# A helical minibinder against an HPr-like phosphotransfer protein

A methionine sat amid a largely helical, hydrophobic site on the target, a phosphotransferase system HPr-like phosphotransfer protein from Bacillaceae. An 86-residue minibinder was modelled against it. All structures and outcomes here were computed, and nothing was measured.

Target sequence: MKKHMTFTLRNRISAATLMALSHRLKEEKRDVTFTLEQTSINADDTLSLISFFLVAPMNSTISLTCDEEDAEQVLYYVTQTILEENRPMANTSA

Starting binder: SLRRLQFDLKVYIIAFKELIEDLKGMPPSEVSKETRKILRKFARDAKKFLKKNAKAGLDPKLVKELKRAIKELEELLDEADAAANS

Computed backbone of the complex, before any changes:
Amino acid sequence: MKKHMTFTLRNRISAATLMALSHRLKEEKRDVTFTLEQTSINADDTLSLISFFLVAPMNSTISLTCDEEDAEQVLYYVTQTILEENRPMANTSA
Amino acid sequence: SLRRLQFDLKVYIIAFKELIEDLKGMPPSEVSKETRKILRKFARDAKKFLKKNAKAGLDPKLVKELKRAIKELEELLDEADAAANS
């Protein structure tokens, strides 16, 4: 059975972050699919993952699908990587 | 198809340029071993893409640009490796 989640793209996601996610998912053999409209890519294909997040428009809705048994760990990885960078940039003194 | 391969080539170029800018913006000693390993694999994958598609009719200017970007990224990784060993 598959688990689904969605989020809205609010910020640029760095290539380095996407590579780290892709690498970990591939090493752990977790099957994760990202979808925007009718385009789907597997997250363990690093180039596809980078291109997907490079061309996705700001404020688009991105969906994520994975096997139910992977859902807890996948959510953790995605939360620690993509969702951390997806937070709208706050004006800081930096 | 050639159109898809040309698109993939352009994505590689954009990704490498982003990574080069990121690495130039940080001290070499701050590039973790895991990060260096991931980036070297990405560079190997890009080289395999070029070798696999050498006769596909890709735009030679873009091929040259990607080769240059791969070399530049690998040089930055060499600096990071050296910094990690000091």

That methionine, the target's Met19, touched both the first and second helices of the binder. Each mutant was made from the running best and compared with it.

## The two helices over Met19, Leu47 and Ile50

The first mutant was I38S/F42I, in the binder's second helix. Ile38 had rested on the target's Met19 and His23, and Phe42 on Met19, Thr46 and Ile50. It was inferior to the starting design by the score and had no reliable pose. Both side chains shrank, probably uncovering hydrophobic surface, but their effects could not be separated.

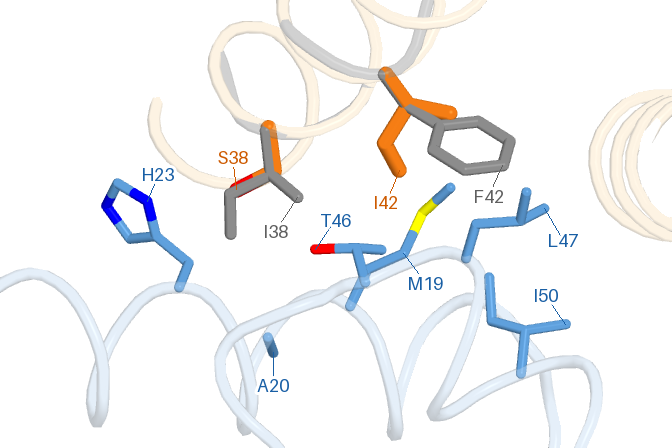
I38S/F42I overlaid on the earlier pose near target Met19, His23 and Ile50, with old side chains gray, new ones orange and target residues blue. Only one of the repeated predictions is pictured each time, with dashes for its possible hydrogen bonds; the text goes by what most predictions agree on, which may be fewer bonds.

A15N/K41F changed the binder's Ala15, which met the target's Ile50 from the first helix, and Lys41, which lay near the like-charged target Lys26. This pair proved inferior by the score, and its placement was uncertain. A larger, polar asparagine may have fitted poorly against Ile50, though Phe41 could also have been responsible.

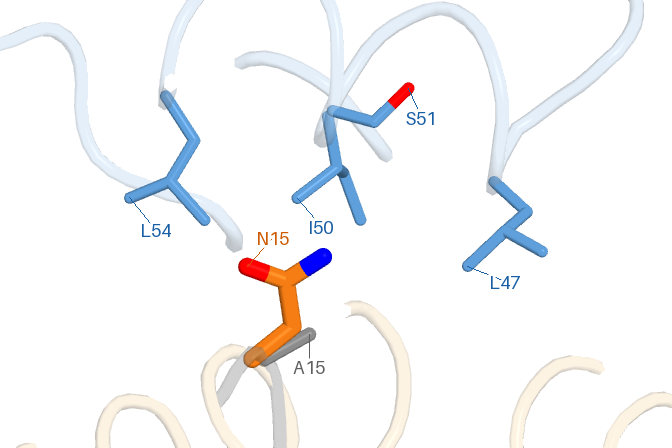
A15N laid onto the earlier pose, with target Leu47, Ile50, Ser51 and Leu54.

D8Y/F42L replaced the binder's Asp8, which leaned on target Leu47, and the Phe42 ring over Met19. The score marked it inferior. With no dependable pose to inspect, lost ring contact and added bulk at position 8 both remained possible causes.

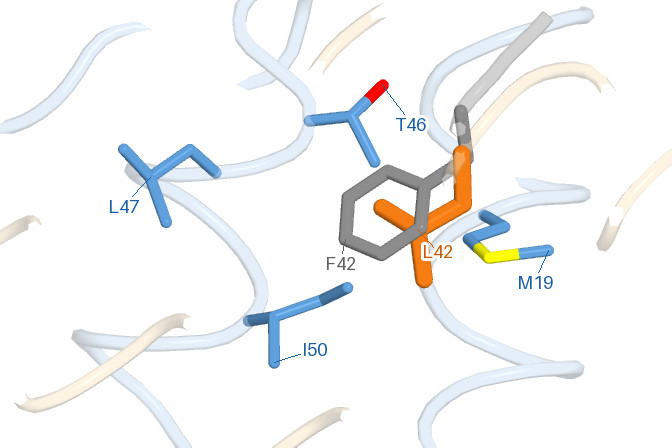
F42L beside target Met19, Thr46, Leu47 and Ile50.

Y12E put glutamate in place of the binder's Tyr12, another neighbor of target Leu47. The mutant was inferior by the score and could not be placed with confidence. A carboxylate presumably made a poor substitute for an aromatic face against leucine.

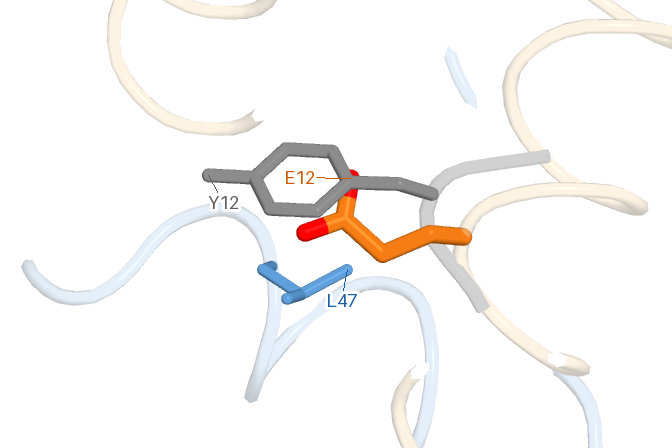
Y12E and the target's Leu47.

Y12M exchanged the same Leu47-facing tyrosine for methionine. By the score it was inferior, again without a settled pose. Hydrophobic character alone seemed insufficient, which suggested that the ring's shape mattered.

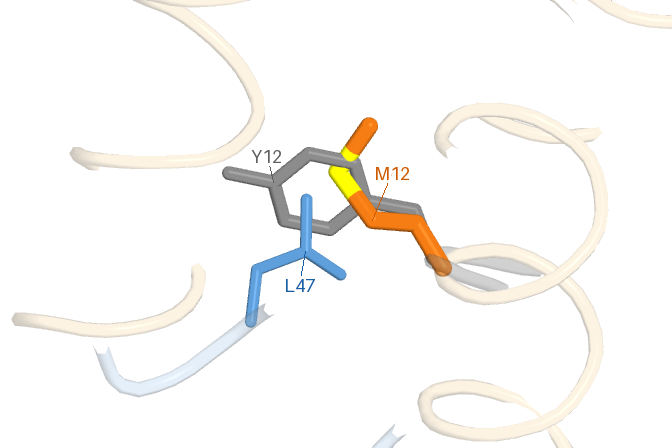
Y12M shown with target Leu47.

D8Y/F42W put larger aromatics at the binder's Asp8, beside target Leu47, and Phe42, beside Met19, Thr46 and Ile50. The result was inferior by the score, with no trustworthy pose. Tryptophan may have been too large for the space, but Tyr8 was never tested alone and could have contributed.

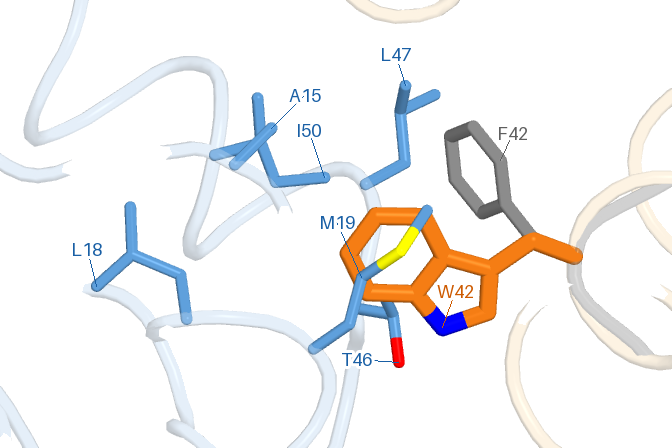
F42W superposed on the earlier pose among target Met19, Thr46, Leu47 and Ile50.

L19R altered the binder's Leu19, which had nestled against the target's Ala15, Ala16 and Met19. It came out inferior by the score, and the complex was poorly defined. Those nonpolar side chains offered little to compensate for burying a charge, a likely cost for arginine.

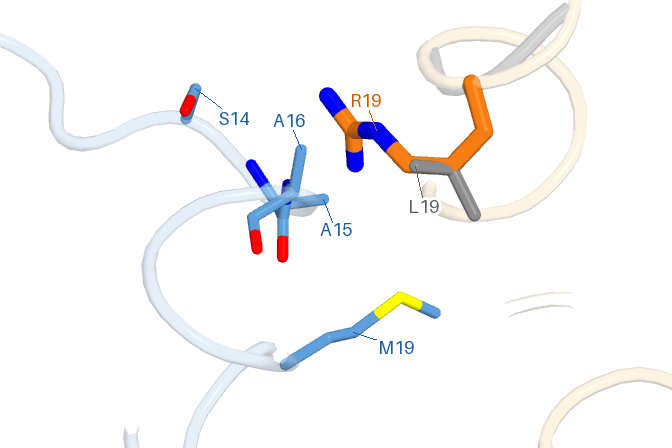
L19R placed on the earlier pose by target Ser14, Ala15, Ala16 and Met19.

F42D swapped the binder's ring over target Met19, Thr46 and Ile50 for aspartate. This mutant was inferior by the score and lacked a credible pose. A short, charged side chain probably could neither fill that space nor stay hydrated in it.

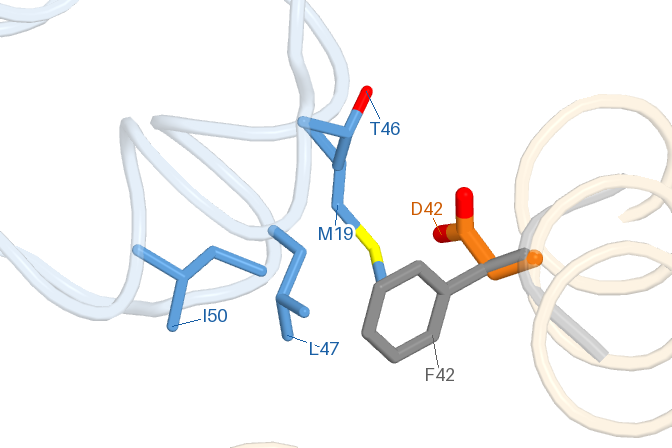
F42D overlaid on the earlier pose, with target Met19, Thr46, Leu47 and Ile50.

L19R/L39M changed two binder leucines that both touched target Met19, with Leu19 also reaching Ala15 and Ala16. The score rated it inferior, and no clear pose emerged. Arginine had been unfavorable alone, so little could be inferred about Met39 except that it offered no rescue.

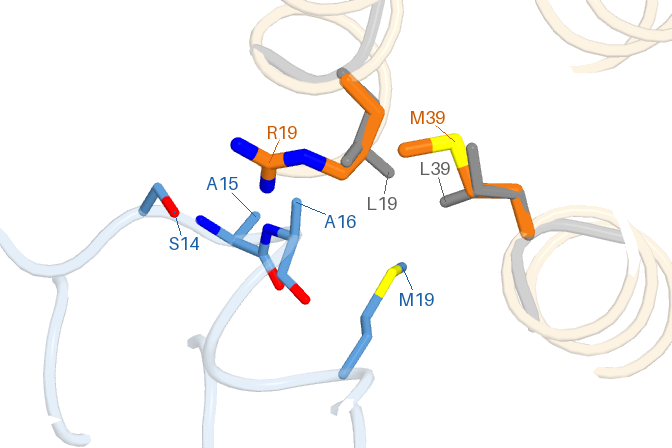
L19R/L39M laid onto the earlier pose near target Ala15, Ala16 and Met19.

## The polar rim and the surface around Ala16

K41D/N85S reversed the charge of the binder's Lys41, near target Lys26, and changed Asn85 in the third helix, which had no lasting target contact. The mutant was superior by the score and became the running best. Neither new residue touched the target consistently. Elsewhere, binder Glu34 gained contact with target His23, while binder Ile14 lost Leu54 and binder Leu19 lost the target's Ala15. Relief of repulsion between the lysines was a plausible explanation, although neither mutation was isolated.

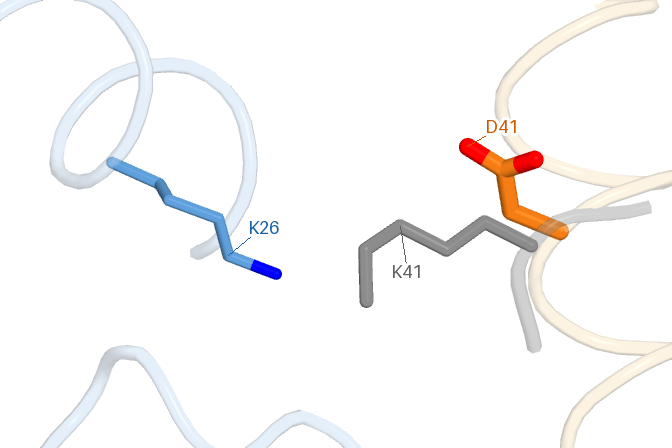
K41D and the target's Lys26.

Y12N/E18A removed the binder's Tyr12 ring from target Leu47, along with the Glu18 side chain that hydrogen-bonded to the backbone of target Ala15. It was far inferior to the running best by the score, and its pose was unresolved. Alanine could not make that bond and asparagine offered little hydrophobic surface, so either loss may have mattered.

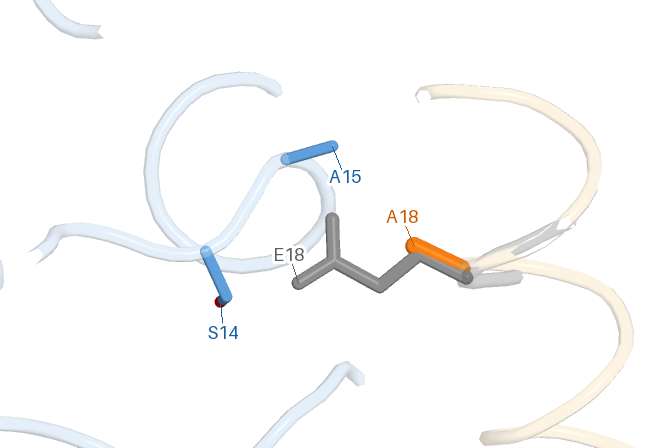
E18A superposed on the earlier pose beside target Ser14 and Ala15.

T35M lengthened the binder's Thr35, a second-helix residue with no persistent target contact. By the score this mutant was far superior, and it was carried forward. Met35 only grazed the target's Ala16 and Ala20. Methionine generally suits a helix better than threonine and may have steadied this one, but such light contacts did not explain the size of the gain.

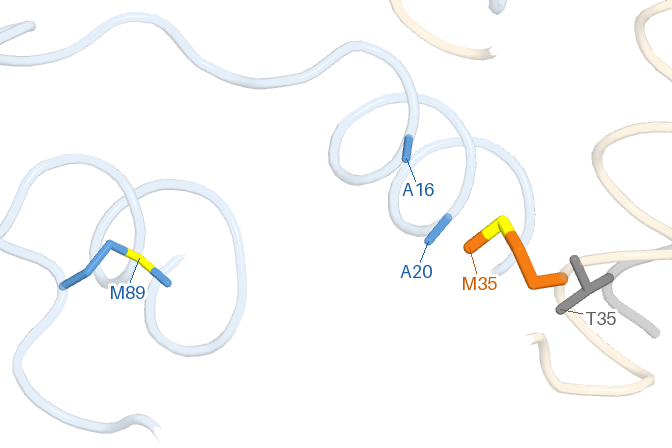
T35M with target Ala16, Ala20 and Met89.

D8N/L39F neutralized the binder's Asp8, against target Leu47, and enlarged Leu39, against Met19. The pair was superior by the score, and both mutations joined the running best. Asn8 kept the Leu47 contact, Phe39 spanned Ala16 as well as Met19, and binder Val11 now reached Ile50. Broader hydrophobic coverage and one less charge beside a leucine could each have helped.

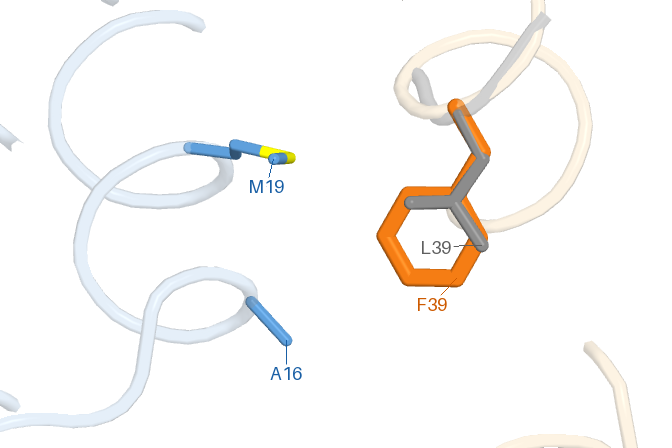
L39F next to target Ala16 and Met19.

## The Leu47 and Ile50 patch

Y12L/K37E replaced the binder's Tyr12, on target Leu47, and Lys37, which had no regular partner on the target. The score put it far inferior to the running best. Leu12 still touched Leu47 and Glu37 made no stable contact, but binder Phe7 came away from target Ser51. The first helix may have shifted without the tyrosine, though the charge reversal could not be excluded.

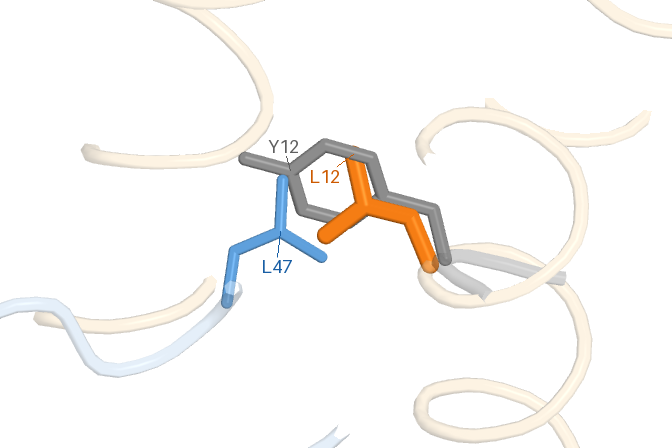
Y12L beside the target's Leu47.

Y12I changed only the binder's tyrosine against target Leu47. It was far inferior by the score. Ile12 retained that contact, yet binder Phe7 again lost target Ser51. Together with the other substitutions here, this suggested that the broad tyrosine side chain helped seat the helix in a way that merely touching Leu47 did not.

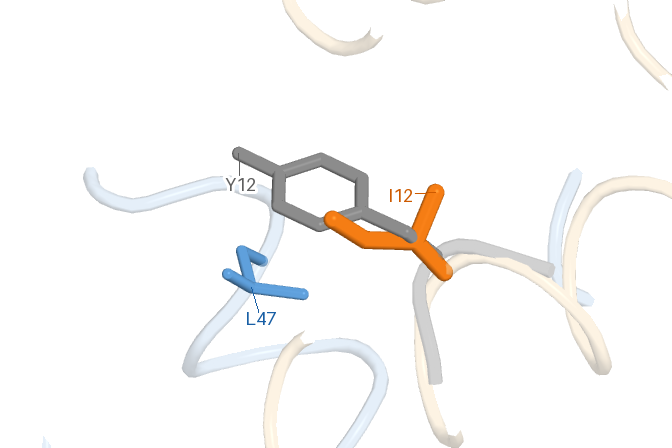
Y12I with target Leu47.

F42L, now on its own, trimmed the binder's contact with target Met19, Thr46 and Ile50 from a ring to a branched chain. The mutant was far inferior by the score and had no convincing pose. Since isoleucine, tryptophan and aspartate had also appeared only in inferior mutants, this space seemed to favor phenylalanine's particular size and shape.

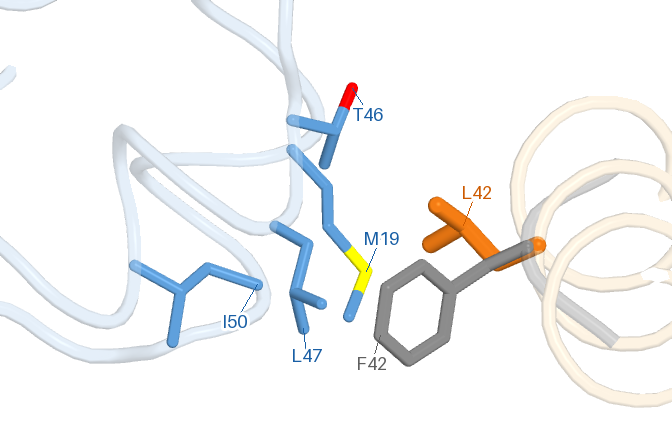
F42L overlaid on the earlier pose among target Met19, Thr46, Leu47 and Ile50.

N8W/A15W introduced tryptophans at the binder's Asn8, on target Leu47, and Ala15, on target Ile50. By the score it was far inferior, with no reliable placement. Crowding was the likely cause, since every mutant that enlarged either position had lost ground, but none had done so in isolation.

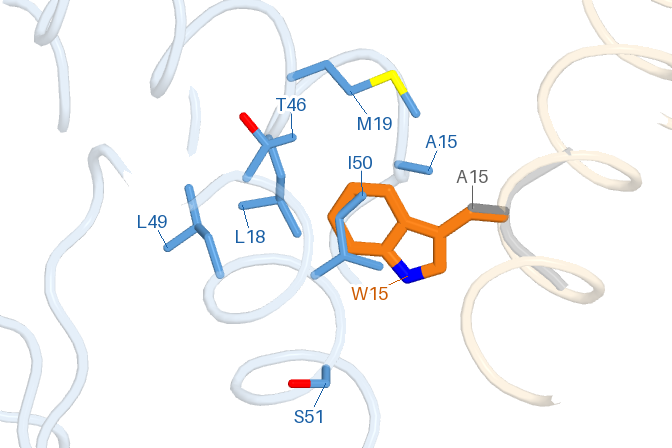
A15W laid onto the earlier pose near target Met19, Thr46, Leu49 and Ile50.

## The whole interface

The overall best design carried D8N/T35M/L39F/K41D/N85S. It was far superior to the start by the score, and its interface was predicted with confidence.

Final binder: SLRRLQFNLKVYIIAFKELIEDLKGMPPSEVSKEMRKIFRDFARDAKKFLKKNAKAGLDPKLVKELKRAIKELEELLDEADAAASS

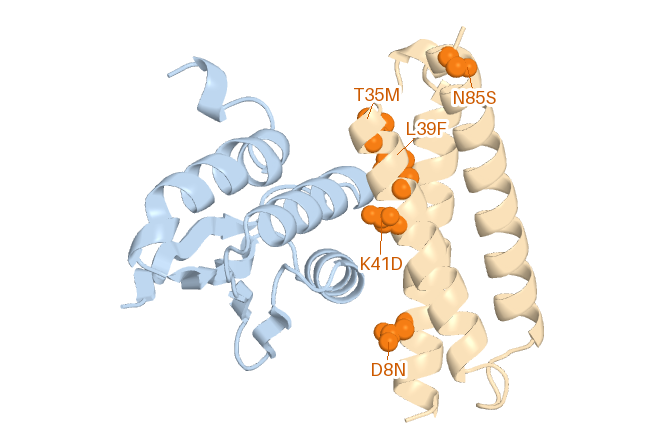
The final complex, with the target pale blue, the binder pale orange and the side chains that differ from the start as orange spheres.

The predictions favored a hydrophobic cover over the target's Met19, made by binder Leu19, Ile38, Phe39 and Phe42, with Phe42 also bridging to Thr46 and Ile50. Methionine was preferred to threonine at binder position 35, although it made little contact. On the first helix, the favored arrangement had Tyr12 and a compact Asn8 against target Leu47, Val11 across Leu47, Ile50 and Ser51, and a small Ala15 on Ile50. Binder Phe7 and Ile14, never varied, extended this surface to target Ser51, Val55 and Leu54.

At the rim, the best model had binder Glu18 hydrogen-bonded to the backbone of target Ala15, and binder Glu34 in a salt bridge with target Arg24 despite the nearby Glu27. The predictions disfavored charge at binder positions 12, 19 and 42, and aliphatic replacements for Tyr12 or Phe42. More tentatively, they argued against bulk at positions 8 and 15 and a positive charge facing the target's Lys26.